# Building a binder against a CAP domain protein, one substitution at a time

The target is a CAP domain-containing protein from Alphaproteobacteria, and the sequence used here may be only one domain of it. The binder is a minibinder of 64 residues, with four strands and two helices. Every structure and every verdict below comes out of a computer prediction; nothing has been measured at the bench.

Target sequence: MTRFDEVGMRIGKFLRPYAVIWPALTAALVMPSAASAMLPREIQARLLAAHNVARTEVGVPAMHWDDRLATDAEQWARHLARINALVHWGAQGEPDNQEGENLWMGSRGYFPVEQMVGTWAAEKAAFRRARSWEDNFQSVGHYTQMVWRSSTRVGCAIASNAQNDFLVCRYSPQGNFFGQKPY

Starting binder sequence: MVESARLAVTEERSRAITARLAAIPGIEVEVAENRESGVVSVTIIDPDGNRLQLRYRRRDAARQ

The two are predicted to dock like this:
């Protein structure tokens, strides 16, 4: 449940509270691994395919994988895993990189990458209901970036700590500009 | 599970959105600026931890 809906910004994500687990056992997981993962090529292909399925559904040209974007995504995903928080590039004063960004965080090991990207793609239903994507961007903004026609490259990475997996996807050219349409 | 999306806006639009959302109890707002570029990032956080980032370039910095 979110309050964004009160101001006409819709959050079309599933409203079931996903388990906010606060057991005493989480203290035993305070020792996060410094591991960072370069994604296997098979996982990269699956992330790309999930984007391109969504793009095909609306007649937008396929994206291509970009290793530089994936490297940028890896550096950020490692940062998010270290701080155990979901924060966009730039929120801590980082310089403008002119890349689009979608973020996902969830319990370590519980979610295949198709489910992670699928939560973004599922915003399509809210996008179709909206009179204006800009007025509903919290509910649709992951989807609109995925299908943004002028975004031609994508690169993603996943990093983990003891508690969570962090997915970062970067897009170039950046999408989600007010006053423009995704397609 | 927590998600976040980035949105490019104007400074005027960012202020309007932020003012409306900040009036809601439990909403947190964090602001960061890169002084070199003049880019401002406004992060709005709901009680479930979902985040929205609004980004704009200050009009003063754009004139430099």
């Amino acid at each position: 449940m979110t309050r964004f809906d009160e101001v006409g910004m819709r959050i079309g994500k599933f409203l079931r509270p996903y388990a906010v687990i606060w057991p005493a056992l989480t203290a035993a997981l305070v020792m996060p691994s410094a591991a960072s993962a370069m994604l296997p090529r098979e996982i990269q292909a699956r992330l790309l395919a999930a984007h391109n399925v969504a793009r095909t559904e609306v007649g937008v040209p396929a994206m291509h994988w970009d290793d530089r974007l994936a490297t940028d995504a890896e550096q950020w995903a490692r940062h998010l895993a270290r701080i155990n928080a979901l924060v966009h590039w730039g929120a801590q004063g980082e310089p403008d990189n002119q890349e689009g960004e979608n973020l996902w965080m969830g319990s370590r090991g519980y979610f295949p990458v198709e489910q992670m990207v699928g939560t973004w793609a599922a915003e399509k239903a809210a996008f179709r209901r909206a009179r204006s994507w800009e007025d509903n961007f919290q509910s649709v903004g992951h989807y609109t970036q995925m299908v943004w026609r002028s975004s031609t490259r994508v690169g993603c990475a996943i990093a983990s700590n003891a508690q969570n997996d962090f997915l970062v996807c970067r897009y170039s050219p950046q999408g989600n500009f007010f006053g423009q349409k995704p397609y | 599970m927590v998600e976040s999306a980035r949105l490019a806006v104007t400074e005027e639009r960012s202020r309007a959105i932020t003012a409306r959302l900040a009036a809601i109890p439990g909403i947190e707002v964090e602001v960061a600026e890169n002084r070199e570029s003049g880019v401002v990032s406004v992060t709005i956080i709901d009680p479930d931890g979902n985040r929205l980032q609004l980004r704009y370039r200050r009009r003063d910095a754009a004139r430099q």

The starting design has no reliable placement on the target. The model cannot say with confidence which binder residues touch which target residues, so the first template offers little structural guidance. Each design below changes one or more binder residues and is compared with the template, meaning the best design so far.

## 1. Ser4 to threonine

Does one extra methyl group matter on strand 1? The design carries S4T, which keeps the hydroxyl of the binder's Ser4 but makes the side chain bulkier.

Result: predicted binding is weaker, so Ser4 stays. Neither the old nor the new residue has a dependable position against the target, so the contacts cannot explain the drop.

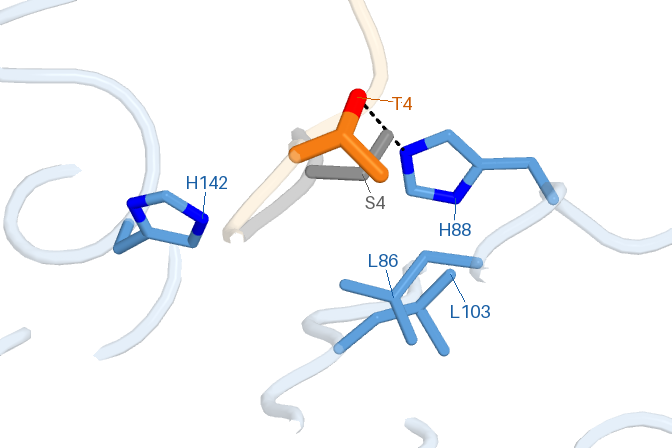
S4T on the binder, with the old side chain in gray, the new one in orange and target residues Leu86, His88, Leu103 and His142 in blue. In every panel, a dashed line is a polar contact in that particular model; the discussion ignores those that don't recur across predictions.

## 2. Arg20 to tyrosine

What happens when a charged residue on helix 1 becomes aromatic? The substitution is R20Y, trading a long, positive side chain for a ring with a hydroxyl.

Result: the design is predicted to bind worse than the template, and Arg20 is kept. With no trustworthy pose for either version, the reason remains open.

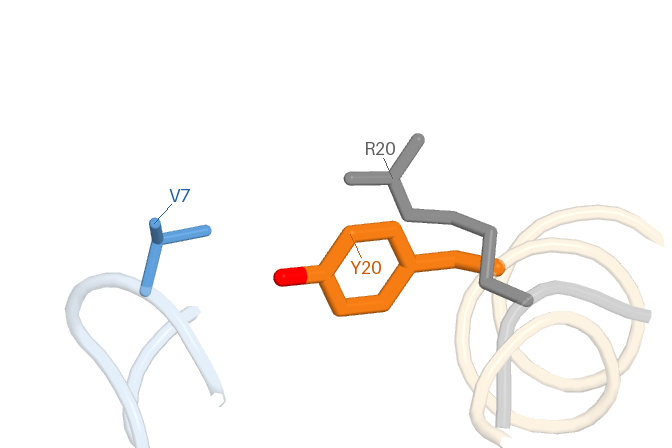
R20Y on helix 1 of the binder, with target residue Val7.

## 3. Arg20 to isoleucine

Would a purely greasy side chain do better at the same place? R20I removes the charge and puts a branched hydrocarbon on helix 1.

Result: predicted binding is reduced relative to the template, which remains unchanged. Tyrosine and isoleucine differ in shape and polarity, yet both lose to arginine here. What they share is the loss of positive charge, but without a clear pose that is only an observation.

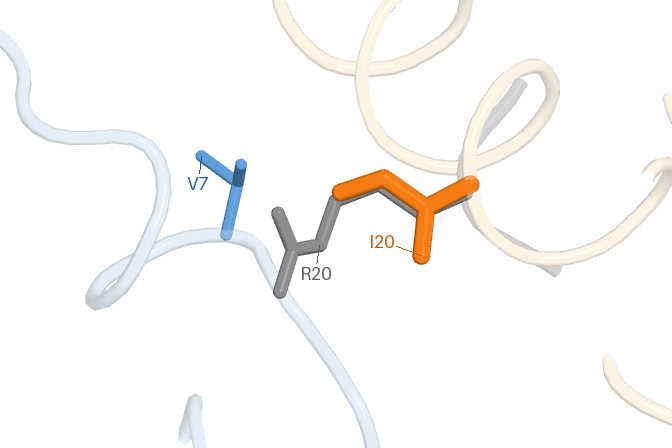
R20I on helix 1 of the binder, with target residue Val7.

## 4. Three changes on strand 1 and helix 1

Can several substitutions succeed together? This design combines E3D + S4E + R13F: a shorter acid at position 3, a new acid at position 4, and an aromatic ring in place of a positive charge on helix 1.

Result: the combination is expected to reduce affinity, and none of it is carried forward. The three changes arrive together and none of the residues is confidently placed, so the loss cannot be assigned to any one of them.

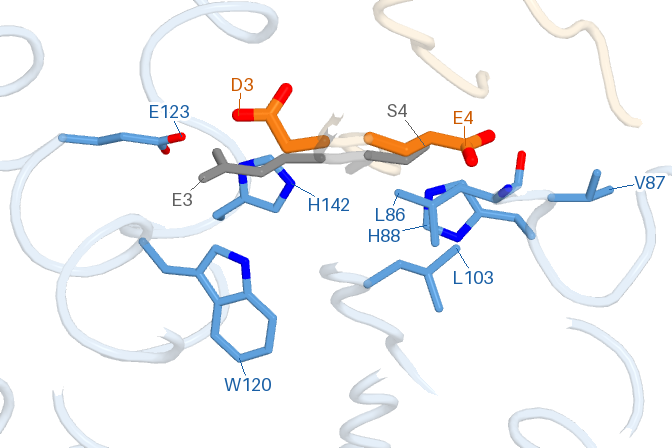
E3D and S4E on strand 1 of the binder, with target residues Leu86, Val87, His88, Leu103, Trp120, Glu123 and His142.

## 5. Ala8 to tryptophan

What does a large aromatic residue do on strand 1? A8W replaces the smallest of hydrophobic side chains with the largest.

Result: predicted binding is improved, and A8W enters the template. Ala8 had no clear partners, but Trp8 is modelled against the target's Asp96, Gln174 and Phe177. It also hydrogen-bonds to Gln174, while its backbone pairs with the backbones of Asn176 and Phe178. A likely reason is size: the broad ring system can cover surface that alanine cannot reach.

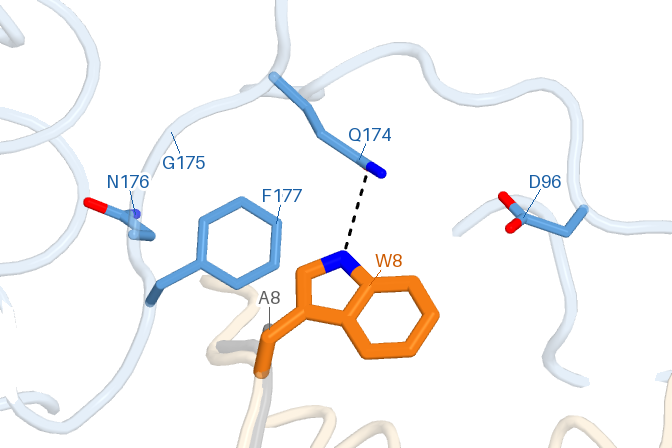
A8W on strand 1 of the binder, with target residues Asp96, Gln174, Gly175, Asn176 and Phe177.

## 6. Asn34, Gln53 and Arg59 together

How much change can the strands and second helix absorb? The design makes N34R + Q53E + R59P on the Trp8 template.

Result: predicted binding is much weaker, and the template stands. In that template, the side chain of Asn34 hydrogen-bonds to the backbone of the target's Gly93, and Asn34 also rests against Pro95. Gln53 contacts His88 and bonds through its side chain to the backbone of Trp89, while Arg59 has no lasting contact. In the new design none of the three has a dependable placement. Losing those polar contacts may contribute, but the combination hides which substitution matters.

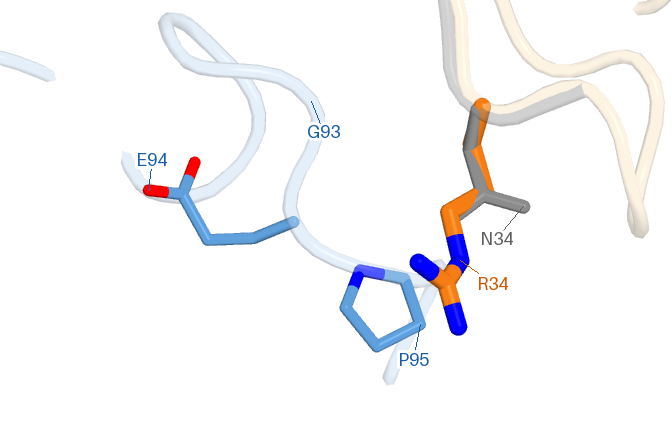
N34R on strand 2 of the binder, laid onto the earlier design's pose, with target residues Gly93, Glu94 and Pro95.

## 7. Leu7, Val9 and Arg13 together

Can the residues facing the target's aromatic side chains be exchanged? This design carries L7M + V9E + R13L.

Result: the design is predicted to bind far worse, so all three original residues remain. In the template, Leu7 nestles against the target's Trp133, Phe137 and Phe178, and both Val9 and Arg13 touch Phe178. The new residues have no reliable contacts. Putting a charged glutamate beside a phenylalanine is a plausible problem, but the design does not separate it from the other two changes.

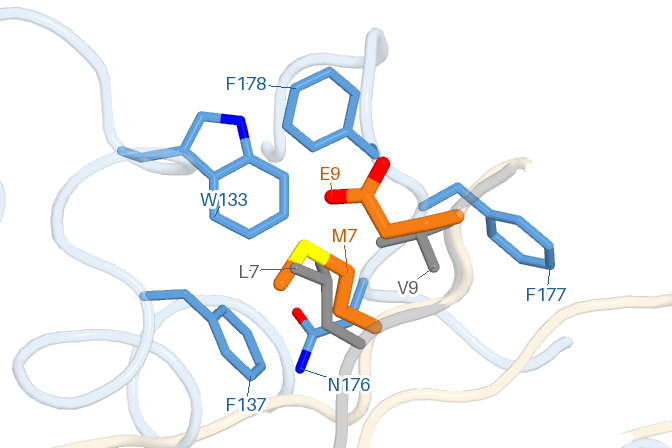
L7M and V9E on the binder, laid onto the earlier design's pose, with target residues Trp133, Phe137, Asn176, Phe177 and Phe178.

## 8. Leu7 to methionine in new company

What if methionine at position 7 is paired with larger residues on strand 2? The design combines L7M + A32L + N34Y.

Result: a large loss of predicted affinity, and the template is again unchanged. Before the substitutions, Leu7 meets Trp133, Phe137 and Phe178, Ala32 lies against Ala91 and Gln92, and Asn34 makes its bond to the Gly93 backbone and touches Pro95. Afterwards, no position is placed with confidence. Tyrosine is much larger than asparagine and may not fit the same spot, but the blame could equally lie with either partner.

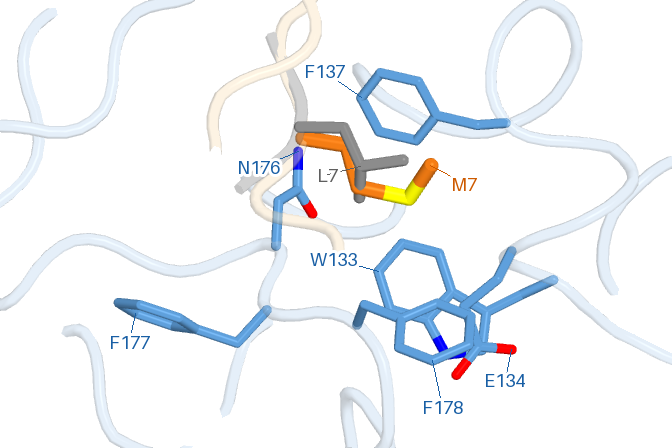
L7M on strand 1 of the binder, with target residues Trp133, Glu134, Phe137, Asn176, Phe177 and Phe178.

## 9. Trp8 to asparagine, with two charge changes

Does position 8 need bulk, or could a small polar residue serve? The design makes W8N + E30R + Q53E.

Result: it is predicted to bind better than the template, and all three substitutions are carried forward. Asn8 gives up Trp8's contact with Asp96 but keeps the hydrogen bond to Gln174, the contact with Phe177 and the backbone pairing with Asn176 and Phe178. Its side chain adds a bond to the backbone of Gly175. Glu53 still touches His88 but loses Gln53's bond to the Trp89 backbone, and position 30 has no steady contact before or after. Nearby, Ser4 now pairs backbone to backbone with Leu103. Asparagine's polarity may suit the hydrogen-bonding groups around position 8, though the gain belongs to the set.

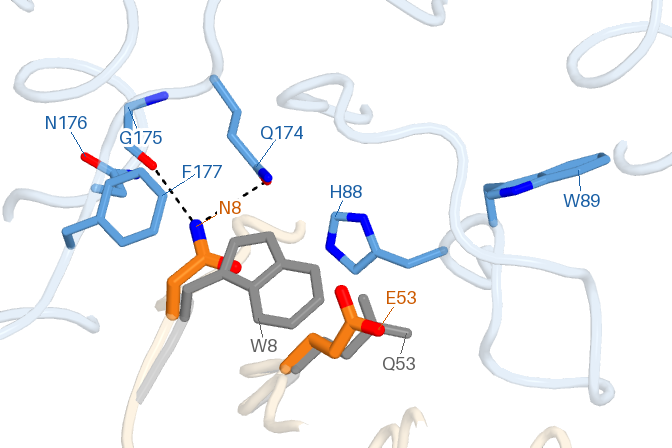
W8N and Q53E, with the old binder laid onto the new pose, and target residues His88, Trp89, Gln174, Gly175, Asn176 and Phe177.

## 10. Ile24 to threonine

Is a hydrophobic residue needed in the loop after helix 1? I24T replaces isoleucine with a similarly branched but more polar side chain.

Result: predicted binding is unchanged, and the template keeps Ile24. The isoleucine has only a marginal contact with the target's Phe4, and the threonine has no steady one. With so little at stake at this position, a neutral outcome is unsurprising, even though Leu52 also loses its contact with Gln138.

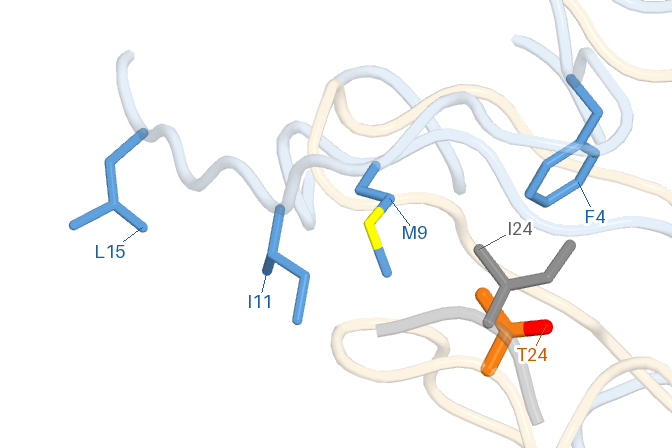
I24T in a loop of the binder, with target residues Phe4, Met9, Ile11 and Leu15.

## 11. Ala5 to phenylalanine

Is there room for a large ring in the middle of strand 1? A5F tests this next to the target's helical surface.

Result: predicted binding is far stronger, and A5F joins the template. Ala5 already touches Phe137, Gly141 and His142, with its backbone hydrogen-bonded to His88 and His142. Phe5 keeps the backbone bond to His88 and lies against Gln138, Gly141 and His142. Elsewhere, Arg6 gains backbone pairing with Glu101, and Leu7 gains contact with Asn176. The larger aromatic side chain probably fills space that alanine leaves open.

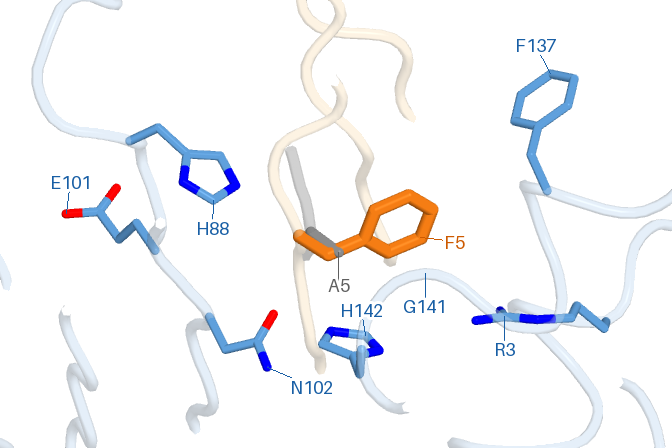
A5F on strand 1 of the binder, with target residues Arg3, His88, Glu101, Asn102, Phe137, Gly141 and His142.

## 12. Arg55 to aspartate

What if the charge on strand 4 is reversed? R55D turns a positive side chain into a negative one.

Result: the substitution is expected to reduce affinity, and Arg55 stays. Arg55 forms a salt bridge with the target's Asp96; Asp55 has no steady contact. The simplest inference is electrostatic, since an acid facing another acid replaces attraction with repulsion. Some contacts shift elsewhere too, including the loss of Arg6's backbone pairing with Glu101.

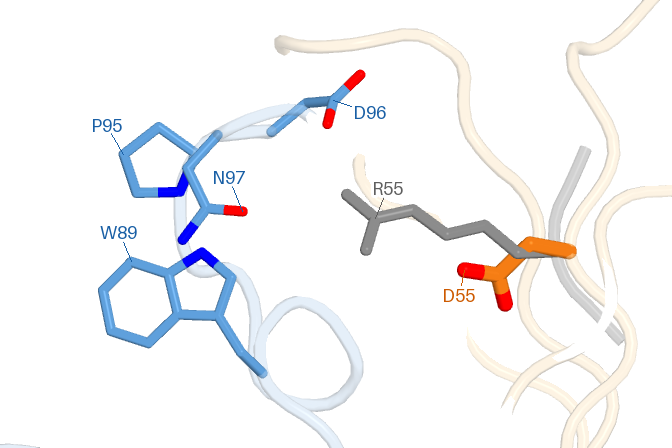
R55D on strand 4 of the binder, with target residues Trp89, Pro95, Asp96 and Asn97.

## 13. Arg6 to glutamine

Can a neutral polar residue stand in for arginine on strand 1? R6Q keeps hydrogen-bonding ability but removes the charge.

Result: predicted binding drops sharply, and the template keeps Arg6. Arginine forms a salt bridge with the target's Glu101, pairs with its backbone, and uses its side chain to bond to the backbones of Trp89 and Glu99. Gln6 still reaches the backbones of Trp89 and Glu101, and its own backbone still bonds to Asn176, but the salt bridge and the backbone pairing are gone. Loss of the positive charge opposite Glu101 is the likely cost.

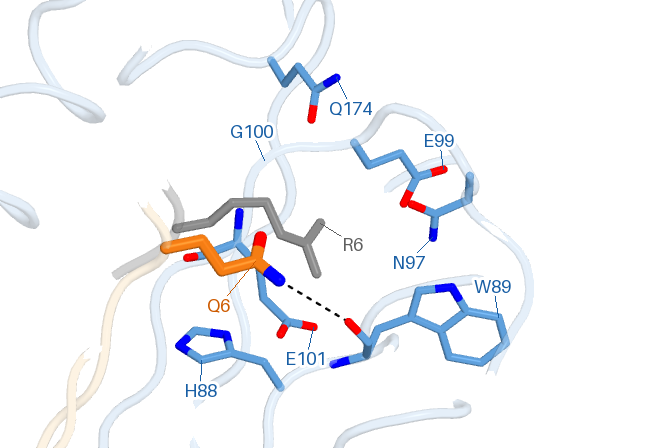
R6Q on strand 1 of the binder, with target residues His88, Trp89, Asn97, Glu99, Gly100, Glu101 and Gln174.

## 14. Arg51 to tyrosine

Could an aromatic residue replace arginine on strand 4? R51Y tests the exchange.

Result: the design is predicted to bind much worse, so Arg51 remains. Surprisingly, both side chains hydrogen-bond to the backbone of the target's Leu86. Other contacts rearrange: Ile17 loses Phe137 and Leu52 loses Gln138, while Phe5 gains Phe137. These mixed changes do not clearly account for so large a loss.

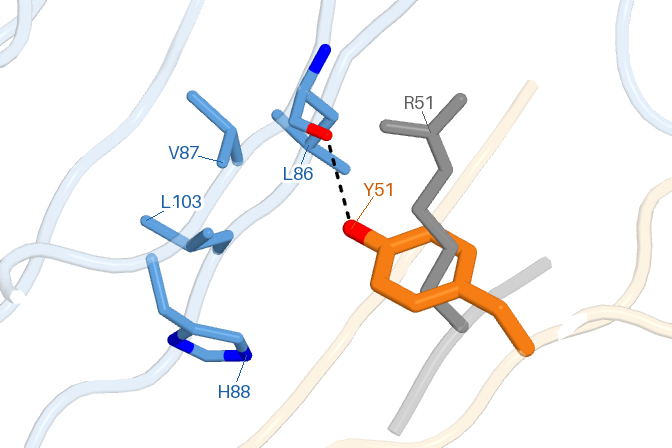
R51Y on strand 4 of the binder, with target residues Leu86, Val87, His88 and Leu103.

## 15. Met1 to leucine

Does the shape of a hydrophobic side chain matter at the very start of the chain? M1L swaps flexible methionine for shorter, branched leucine.

Result: predicted binding is weaker, and Met1 is retained. Methionine lies against the target's Trp104 and Thr119, whereas leucine makes only faint contact with Met105 and Gly106. Its shorter reach is a reasonable explanation.

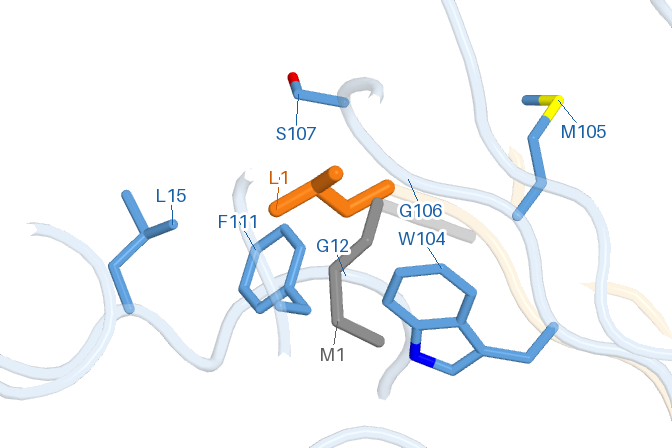
M1L at the start of the binder, with target residues Gly12, Leu15, Trp104, Met105, Gly106, Ser107 and Phe111.

## 16. Asn8 to glutamine

Does position 8 care about the length of its amide side chain? N8Q adds one carbon while preserving the chemistry.

Result: no real change in predicted binding, and the template keeps Asn8. Gln8 retains the hydrogen bond to Gln174, the contact with Phe177 and the backbone pairing with Asn176 and Phe178. It loses the bond to the Gly175 backbone but gains packing against Gln174. The shared amide chemistry may explain why the two come out level.

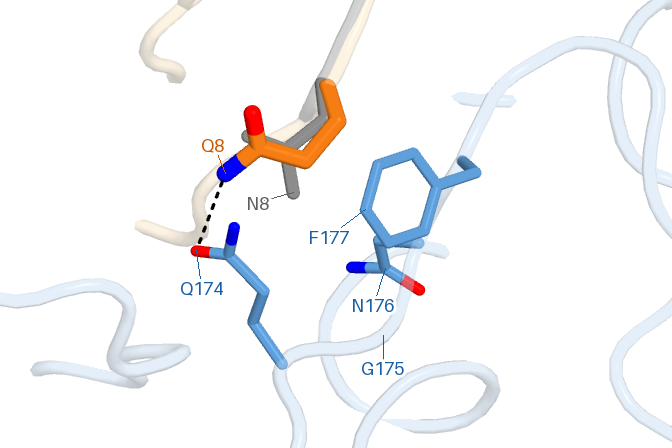
N8Q on strand 1 of the binder, with target residues Gln174, Gly175, Asn176 and Phe177.

## 17. Glu33 to isoleucine

Would a hydrophobic residue help at the edge of strand 2? E33I removes a negative charge there.

Result: predicted affinity holds level, and Glu33 stays in the template. Glu33 only grazes the target's Gly93, and Ile33 makes no steady contact, so the position appears to have little influence.

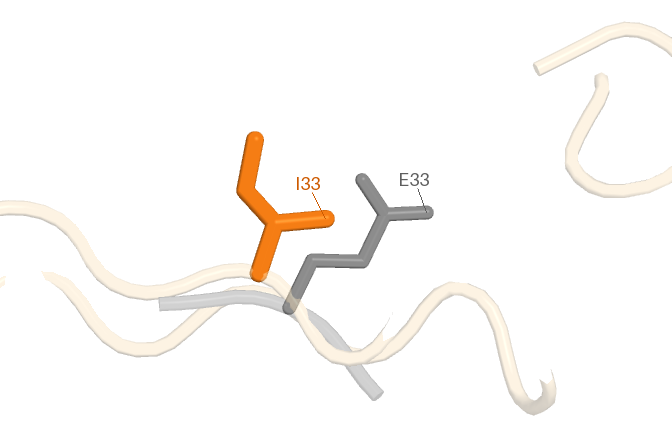
E33I on strand 2 of the binder, with no target residue close enough to be drawn.

## The best design

The best design overall is the one from the Ala5 to phenylalanine step. It differs from the start by A5F + A8N + E30R + Q53E, is predicted to bind far better, and has a confidently modelled interface.

Final binder sequence: MVESFRLNVTEERSRAITARLAAIPGIEVRVAENRESGVVSVTIIDPDGNRLELRYRRRDAARQ

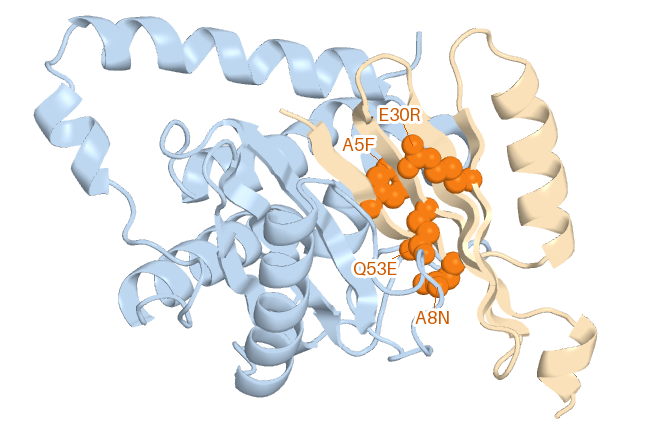
The whole final complex, with the target in pale blue, the binder in pale orange and the side chains that differ from the start as orange spheres.

## What this target wants from a binder

The predictions favor a binder whose first strand carries most of the interface. Position 5 favors a large aromatic side chain against Gln138, Gly141 and His142. Position 6 favors arginine, whose charge answers Glu101; a neutral amide is not enough. Position 1 favors methionine over leucine beside Trp104 and Thr119. At position 8, tryptophan is predicted to beat alanine, but asparagine and glutamine score alike in the stronger template, so a polar amide is a sound choice. Asparagine's advantage over tryptophan was seen only alongside other changes.

Leu7 sits among Trp133, Phe137 and Phe178, which suits a hydrophobic residue. Methionine there appears only in losing combinations, so its own effect is unknown. The same doubt covers replacements at Val9, Arg13, Ala32 and Asn34. Ser4 is better left alone, since even threonine is predicted to weaken binding.

On strand 4, position 55 favors a positive charge facing Asp96, and an acid there is best avoided. Arg57 is modelled in a salt bridge with the same aspartate, though no substitution tests it. Arg51 is also worth keeping, as is Arg20, although the contacts explain neither preference. Glutamate at position 53 is compatible with the best design, but its separate contribution is unresolved. Positions 24 and 33 tolerate the changes tried, which makes them poor places to seek affinity but possible places to adjust other properties.